# Editing a nanobody against Dictyostelium profilin

The target was profilin from Dictyostelium.

Target sequence: MIERKDKFYREFLENNLFYASFVIGYDGSSIAYNKSPQIGESDAIIKGFKNIKKWKIIKIIGEEFLIYNIDNNKVYAQNEKHGCILIKTNKAYIIGIYPKKQEVSPRSVYLEKFCKQYDEEDIIKINEKEKFVF

Starting nanobody, numbered sequentially rather than by an antibody scheme: EVQLVESGGGLVQAGGSLRLSCAASGFTNSRRYTYWYRQAPGKEREWVAAIDYKGNPFYADSVKGRFTISRDNSKNTVYLQMNSLKPEDTAVYYCNVVEVLGPGEYDDYWGQGTQVTVSS

Modelled complex:
């Protein structure tokens, strides 16, 4: 069970498309990541999704990101160094940060595919208590 | 009191240029982000460009290379220079200023919009 979950998260957290990758539970827990969110960042992201039409700025890994597009459950943001994509799934919030010079489209396509797999994976439950750090 | 005054809209032929202005007053700090949005009839509002408090510009793909956002700190004014205009750029353009008050805390302000019409 844990080894199957570890392999599942590893595919996302060890790919070369993202500089930093995160899975945040609906309860604010950091379920899986390769860079640690700072205190309060996960809760602020959850608050942002609850008022998504007025959400303008994301803070994560100590960086602020300007939200420039929201497409239903998918949020696109950027700053001078990085781009950021956030997707609310049926089970968690999934976040990828990539270098600004990299194209958003391949990262968006990958992240959407991973989110669909995340929702379909039966061993993945809402509010996962286990942590997967890479 | 915070006030935003938009100007510079109008009618222009395709290939022409316009410069929009968003003059701001009444803000208490300099940590502000300025966005330009546009909304065509029957369409959802879409983001066009932004400039952060450090002066770094950001653009939607549809306007990259044609539009330039800039800021004049001495006048507290943000400009959107729009070159090589196309009929599909026709929309009401809105200035949106976001003032950061603290961690996760901000106020945002909207202008009333300025019409840009690009004829063929």
């Amino acid at each position: 069970m844990i080894e199957r979950k570890d392999k599942f998260y590893r595919e996302f957290l060890e790919n070369n498309l993202f500089y930093a990758s995160f899975v945040i539970g609906y309860d604010g827990s950091s379920i899986a990541y390769n860079k640690s969110p700072q205190i309060g960042e996960s809760d602020a992201i959850i608050k942002g999704f609850k008022n998504i039409k007025k959400w303008k700025i994301i803070k994560i890994i100590g960086e602020e990101f300007l939200i420039y597009n929201i497409d239903n459950n998918k949020v696109y943001a950027q700053n001078e160094k990085h781009g950021c994509i956030l997707i609310k799934t049926n089970k968690a919030y999934i976040i990828g940060i990539y270098p600004k010079k990299q194209e958003v489209s391949p990262r968006s396509v990958y992240l959407e595919k991973f989110c669909k797999q995340y929702d379909e994976e039966d061993i993945i439950k809402i509010n996962e208590k286990e942590k997967f750090v890479f | 009191e915070v006030q935003l005054v938009e100007s510079g809209g109008g009618l222009v032929q395709a290939g022409g240029s316009l410069r929009l202005s968003c003059a701001a007053s009444g803000f208490t700090n300099s940590r502000r982000y300025t966005y330009w949005y546009r909304q065509a009839p029957g369409k959802e509002r879409e983001w066009v460009a932004a400039i952060d408090y450090k002066g770094n510009p950001f653009y939607a793909d549809s306007v990259k290379g044609r539009f330039t956002i800039s800021r004049d700190n001495s006048k507290n004014t943000v400009y959107l220079q729009m070159n090589s205009l196309k009929p599909e750029d026709t929309a009401v353009y809105y200035c949106n200023v976001v003032e950061v008050l603290g961690p996760g805390e901000y106020d945002d302000y909207w202008g009333q919009g300025t019409q840009v019409t690009v004829s063929s």

All structures and outcomes here were predicted by computer, and none was checked by experiment.

## Step 1: D52S

For D52S, predicted binding to the target was lower than for the starting design. Binder D52, in CDR2, had sat close to target E80, an apparently unfavorable pairing of negative charges. Serine removed that pairing, yet the variant could not be placed reliably on profilin. The contacts did not explain the loss, and the starting design remained the incumbent.

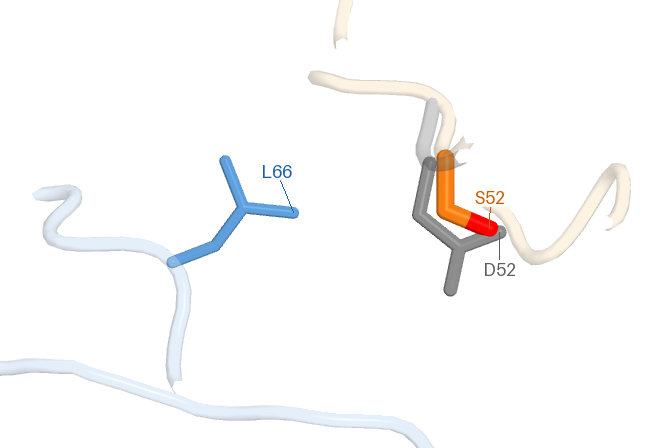
D52S laid onto the earlier design's pose, with the old side chain in gray, the new one in orange and target L66 in blue. Here and below, any dashes link polar atoms that lie close in one sampled model; the discussion ignores those that don't recur across predictions.

## Step 2: R31D

When the binder underwent R31D, its complex with the target was predicted to form less readily. R31, in CDR1, had made a salt bridge with target E64, and with aspartate there no dependable binding pose emerged. Reversing the charge probably replaced attraction to E64 with repulsion. The edit was dropped.

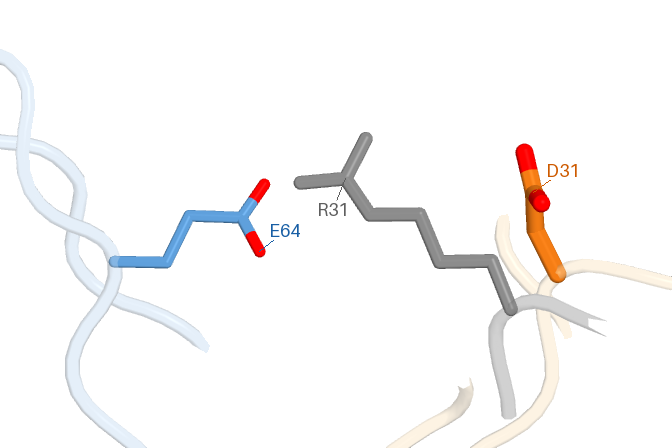
R31D in the binder, shown with target E64.

## Step 3: R31H

R31H made predicted binding much stronger. The salt bridge from this CDR1 position to target E64 became a hydrogen bond. Elsewhere, binder D108 gained a salt bridge with target K56, while hydrogen bonds were lost from binder Y37 to target K56, from binder Y35 to the backbone of target I67, and from binder Y106 to the backbone of target K54.

Histidine is shorter and less flexible than arginine, so it may have satisfied E64 while letting the rest of the interface settle differently. This variant became the incumbent.

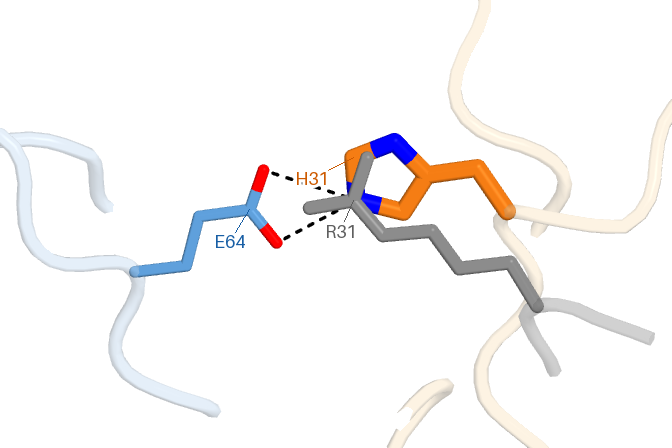
R31H in the binder, shown with target E64.

## Step 4: H31F

With H31F in place, the binder was expected to bind far worse than the incumbent. H31 had hydrogen-bonded to target E64, whereas the phenylalanine variant had no well-defined placement. Phenylalanine kept an aromatic ring but lacked histidine's polar nitrogens, which suggested that a ring alone was a poor partner for this carboxylate. H31 was retained.

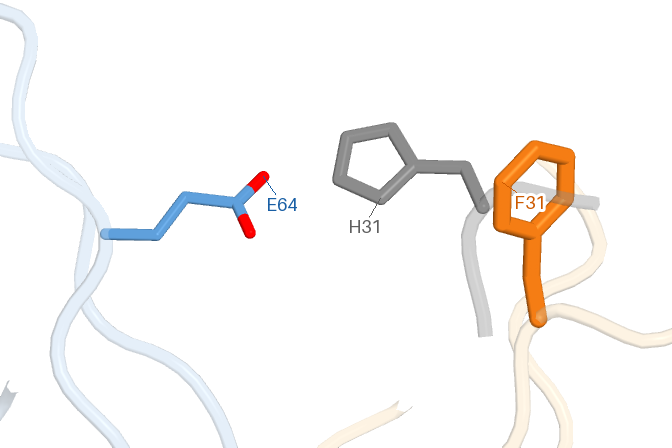
H31F in the binder, shown with target E64.

## Step 5: Y35N

The predicted change in binding for Y35N was essentially none. Y35, in CDR1, had hydrogen-bonded to the backbone of target K56 and rested against target K56 and L66. The smaller asparagine only grazed L66.

Binder Y106 regained its hydrogen bond to the backbone of target K54 and leaned on target K56. In exchange, binder A50 lost its packing against target L66, and binder N96 and D108 lost their hydrogen bond and salt bridge to target K56. The gains and losses apparently balanced, suggesting that tyrosine was dispensable here. The incumbent stayed.

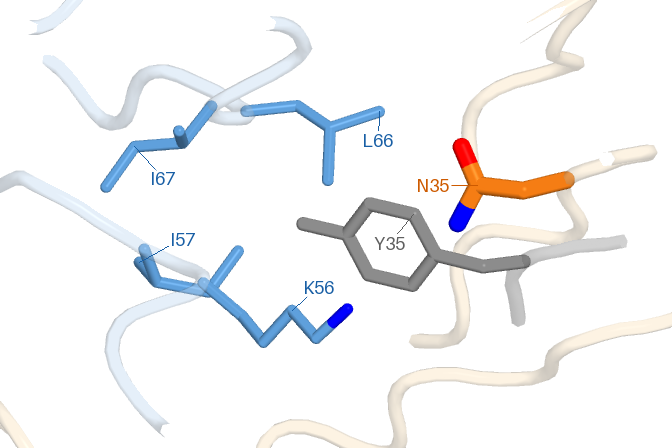
Y35N in the binder, shown with target K56, I57, L66 and I67.

## Step 6: Y33I

The binder was altered by Y33I, and its predicted grip on the target loosened greatly. Y33, in CDR1, had packed against target I57, E64 and L66 and also hydrogen-bonded to E64. The isoleucine variant gave no trustworthy pose.

Tyrosine seemed well suited to this mixed patch, offering a broad ring to the hydrophobic side chains and a hydroxyl to the acid. Isoleucine, though hydrophobic, had neither the reach nor the polar tip. The edit was discarded.

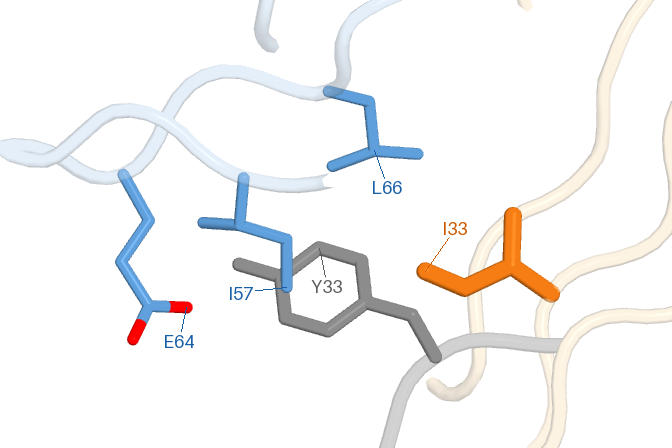
Y33I in the binder, shown with target I57, E64 and L66.

## Step 7: Y33I and G104D

For Y33I with G104D, predicted binding was far lower. The pair removed the tyrosine that engaged target I57, E64 and L66, and put an acid at a CDR3 position that had only brushed target A44 and K47. Aspartate could in principle pair with that lysine, but the modelled complex was too uncertain to show new contacts.

Y33I alone had already caused a large loss, so G104D evidently did not rescue it; its own effect remained unknown. Neither edit was kept.

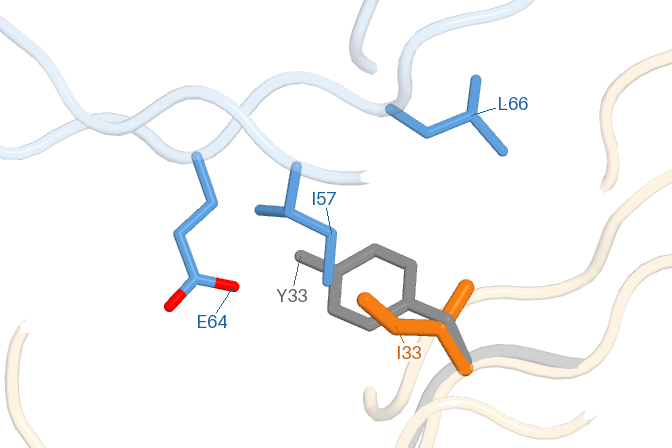
Y33I laid onto the earlier design's pose, with target I57, E64 and L66.

## Step 8: Y35K and V98E

When the binder underwent Y35K and V98E, the complex was predicted to form much less readily. Binder Y35 had contacted target K56 and L66, while V98, in CDR3, had lain against target K56 and I57. No reliable arrangement was found for the variant.

Both edits brought charges to a partly hydrophobic surface, where shedding their bound water could have been costly. Neither was tested alone, so the loss could not be assigned to one. The incumbent was unchanged.

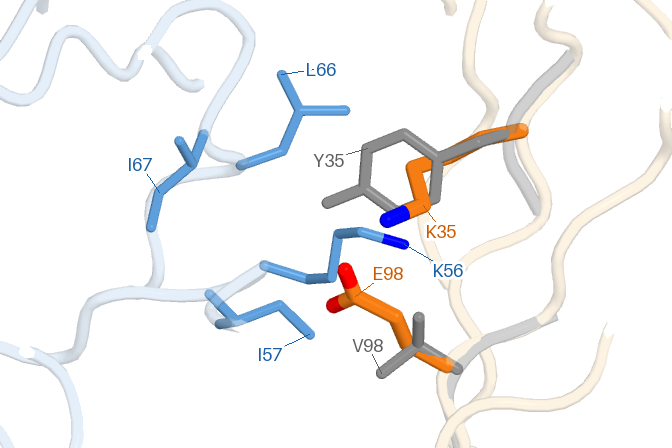
Y35K and V98E laid onto the earlier design's pose, with target K56, I57, L66 and I67.

## Step 9: D52I

D52I made predicted binding much weaker. Like serine earlier, isoleucine removed the negative charge near target E80 and left the binder without a convincing pose. Since a small polar residue and a hydrophobic one had both fared poorly, aspartate may have been supporting the shape of CDR2, although its target contacts gave no evidence for that. D52 stayed.

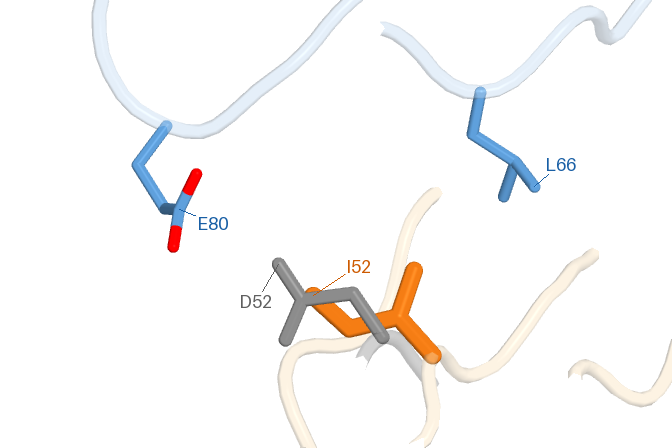
D52I in the binder, shown with target L66 and E80.

## Step 10: K54Y and V100H

With K54Y and V100H in place, the binder was expected to bind far worse. In the incumbent, binder K54 in CDR2 formed a salt bridge with target E80, and binder V100 in CDR3 made only glancing contact with target I57 and E64. The variant's position on profilin was unresolved.

Tyrosine could not preserve the salt bridge, a plausible cause of the loss, but the bulkier, more polar histidine might also have fitted poorly. Both edits were dropped.

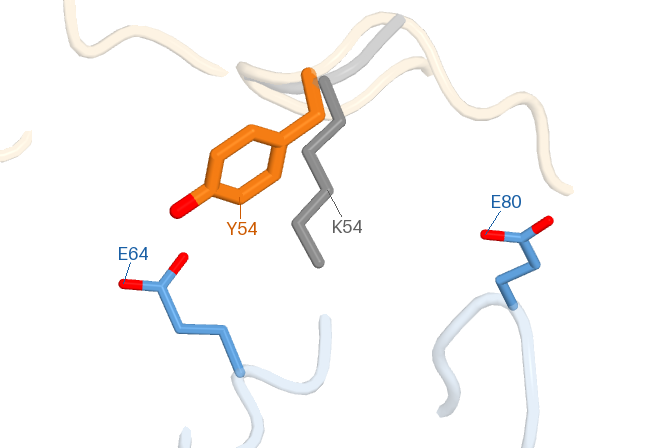
K54Y in the binder, shown with target E64 and E80.

## Step 11: H31R and K54D

The predicted change in binding for H31R with K54D was a large decrease. Binder H31 had hydrogen-bonded to target E64, and binder K54 had paired with target E80. The variant could not be positioned with any certainty.

Restoring arginine undid the favorable edit of step 3, while aspartate put a negative charge where a positive one had met E80. Either could have contributed, and the incumbent kept both original residues.

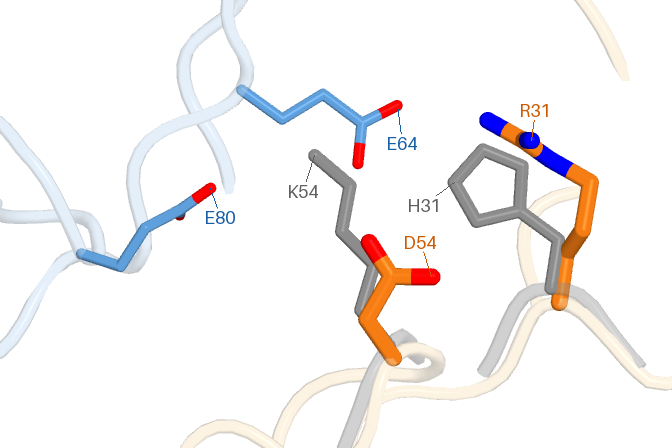
Binder edits H31R and K54D laid onto the earlier design's pose, with target E64 and E80.

## Step 12: Y35E and G104V

The binder was altered by Y35E and G104V, and its predicted grip stayed about as it was. In place of tyrosine's hydrogen bond to the backbone of target K56, E35 formed a salt bridge with that lysine, and it still packed against target L66. Binder V104 only skimmed target A44.

Hydrogen bonds appeared from binder Y37 to target K56 and from binder N56 to target E80, and binder F58 gained packing against target K100. Binder A50 lost its contact with target L66, and binder D108 its salt bridge with target K56. That lysine had effectively swapped acidic partners, perhaps explaining the lack of net gain. Neither edit was carried forward.

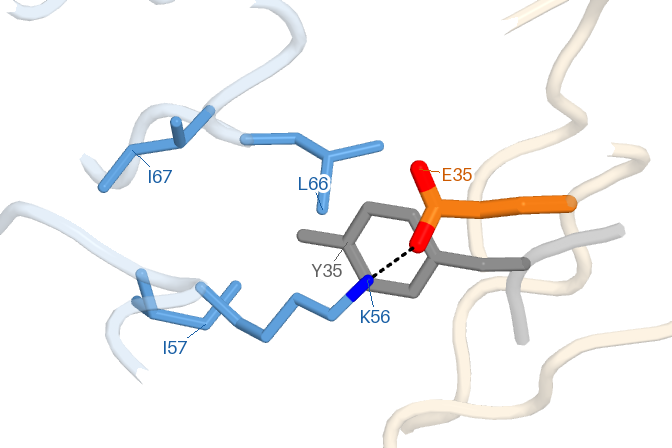
Y35E in the binder, shown with target K56, I57, L66 and I67.

## Step 13: Y33M

For Y33M, predicted binding was far lower, and no credible pose was obtained. Methionine was longer and more flexible than isoleucine, but it too lacked the flat ring and hydroxyl that Y33 offered to target I57, L66 and E64. The result supported the inference that hydrophobicity alone was insufficient, without showing whether ring or hydroxyl mattered more. Y33 was retained.

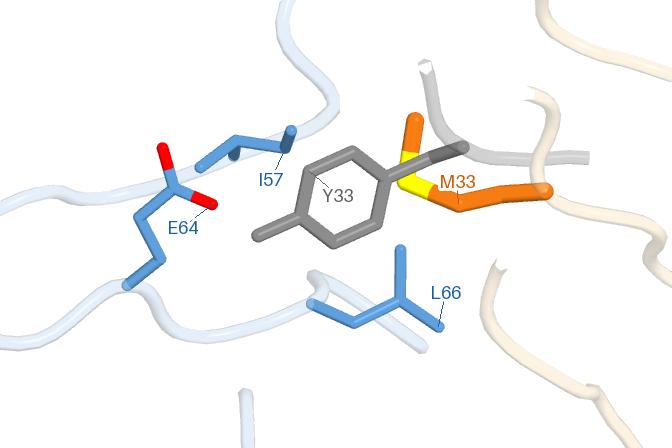
Y33M in the binder, shown with target I57, E64 and L66.

## Step 14: P103I

When the binder underwent P103I, the complex was predicted to form more readily. P103, in CDR3, had made no consistent contact with profilin. Isoleucine packed against target K59, and the backbone of neighboring binder G104 gained a hydrogen bond to target K47.

The hydrocarbon stretch of a lysine can support a nonpolar side chain, and removing proline's constraint may also have let the loop approach more closely. The variant, carrying H31 and I103, became the incumbent.

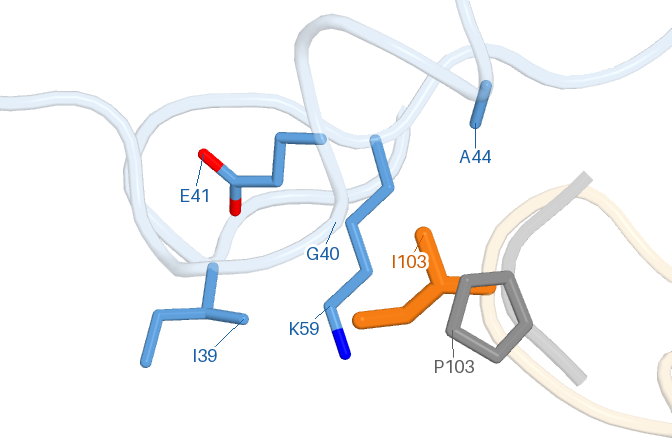
P103I in the binder, shown with target I39, G40, E41, A44 and K59.

## Step 15: D52E

D52E made predicted binding weaker. Glutamate kept a negative charge near target E80 on a longer side chain. Binder N56 gained a hydrogen bond to E80, but salt bridges were lost between binder K54 and target E80 and between binder E105 and target K47.

Preserving charge was therefore not enough. Together with the serine and isoleucine results, this suggested that the position needed aspartate's particular combination of size and chemistry. The edit was dropped.

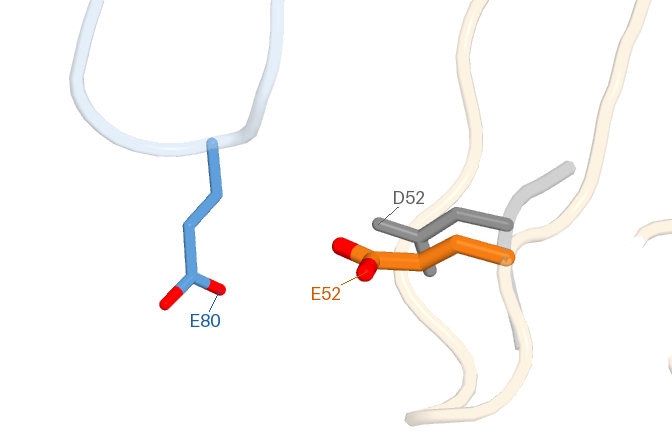
D52E in the binder, shown with target E80.

## Step 16: Y35L and Y106G

With Y35L and Y106G in place, the binder was expected to bind better. L35 kept the packing against target L66 but gave up tyrosine's contacts with target K56. In CDR3, Y106 had lacked a steady contact in the incumbent, whereas G106 made a backbone-to-backbone hydrogen bond with target K54.

The pose also shifted. Binder Y37 gained a hydrogen bond to the backbone of target Y68, and binder W47 and D61 came to rest against target Q78 and E103, respectively. Lost were the salt bridge from binder K54 to target E80, the hydrogen bond from binder N96 to target K56, and the packing of binder V98 against target I57.

Replacing the bulky tyrosines may have allowed the framework and CDR3 to reseat, but neither edit could be credited alone. Both were carried forward.

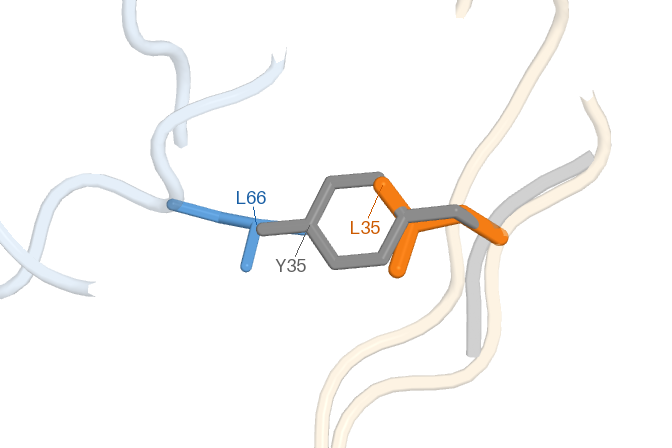
Y35L with the old binder laid onto the new pose, shown with target L66.

## The resulting design

The best design carried R31H, Y35L, P103I and Y106G. It was predicted to bind far better than the start, and its interface was modelled with confidence.

Final sequence: EVQLVESGGGLVQAGGSLRLSCAASGFTNSHRYTLWYRQAPGKEREWVAAIDYKGNPFYADSVKGRFTISRDNSKNTVYLQMNSLKPEDTAVYYCNVVEVLGIGEGDDYWGQGTQVTVSS

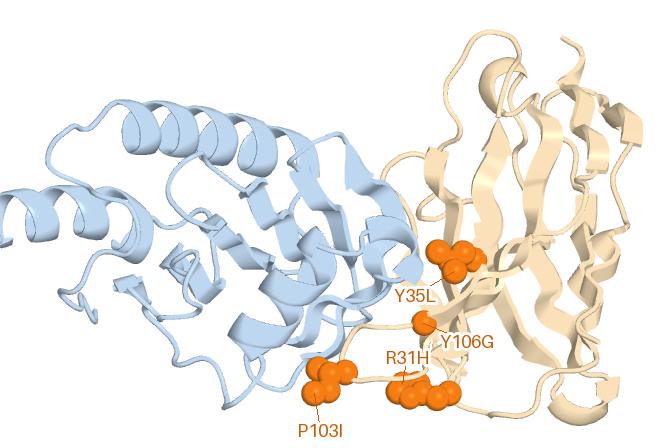
The whole final complex, with the target in pale blue, the binder in pale orange and the side chains that differ from the start as orange spheres.

## What this target wanted from a binder

In CDR1, the predictions favored hydrogen-bond partners for target E64, with histidine at binder position 31 and tyrosine at 33. The hydrophobic patch at target I57 and L66 was covered by binder Y33, L35, F58, V98 and V100. Position 35 was comparatively tolerant, accepting asparagine alone and glutamate or leucine within paired edits. Aromatic residues extended the interface: binder Y37 and W47 met target Y68, and binder F58 lay against target Q78, N79 and E80.

In CDR3, they favored isoleucine over proline at 103, although its packing partner moved from target K59 to A44 in the final pose. Binder G104 made backbone hydrogen bonds with target K56 and I57, and binder G106 with target K54. Acids complemented those lysines, with binder D107 pairing with target K54 and binder D108 with target K56.

The predictions disfavored aspartate or phenylalanine at binder position 31, isoleucine or methionine at 33, and the charged pair Y35K and V98E. Both variants replacing binder K54 fared poorly, though each carried another edit and its salt bridge was absent from the final pose. Despite the like charge of nearby target E80, the predictions favored keeping binder D52 over every replacement tried.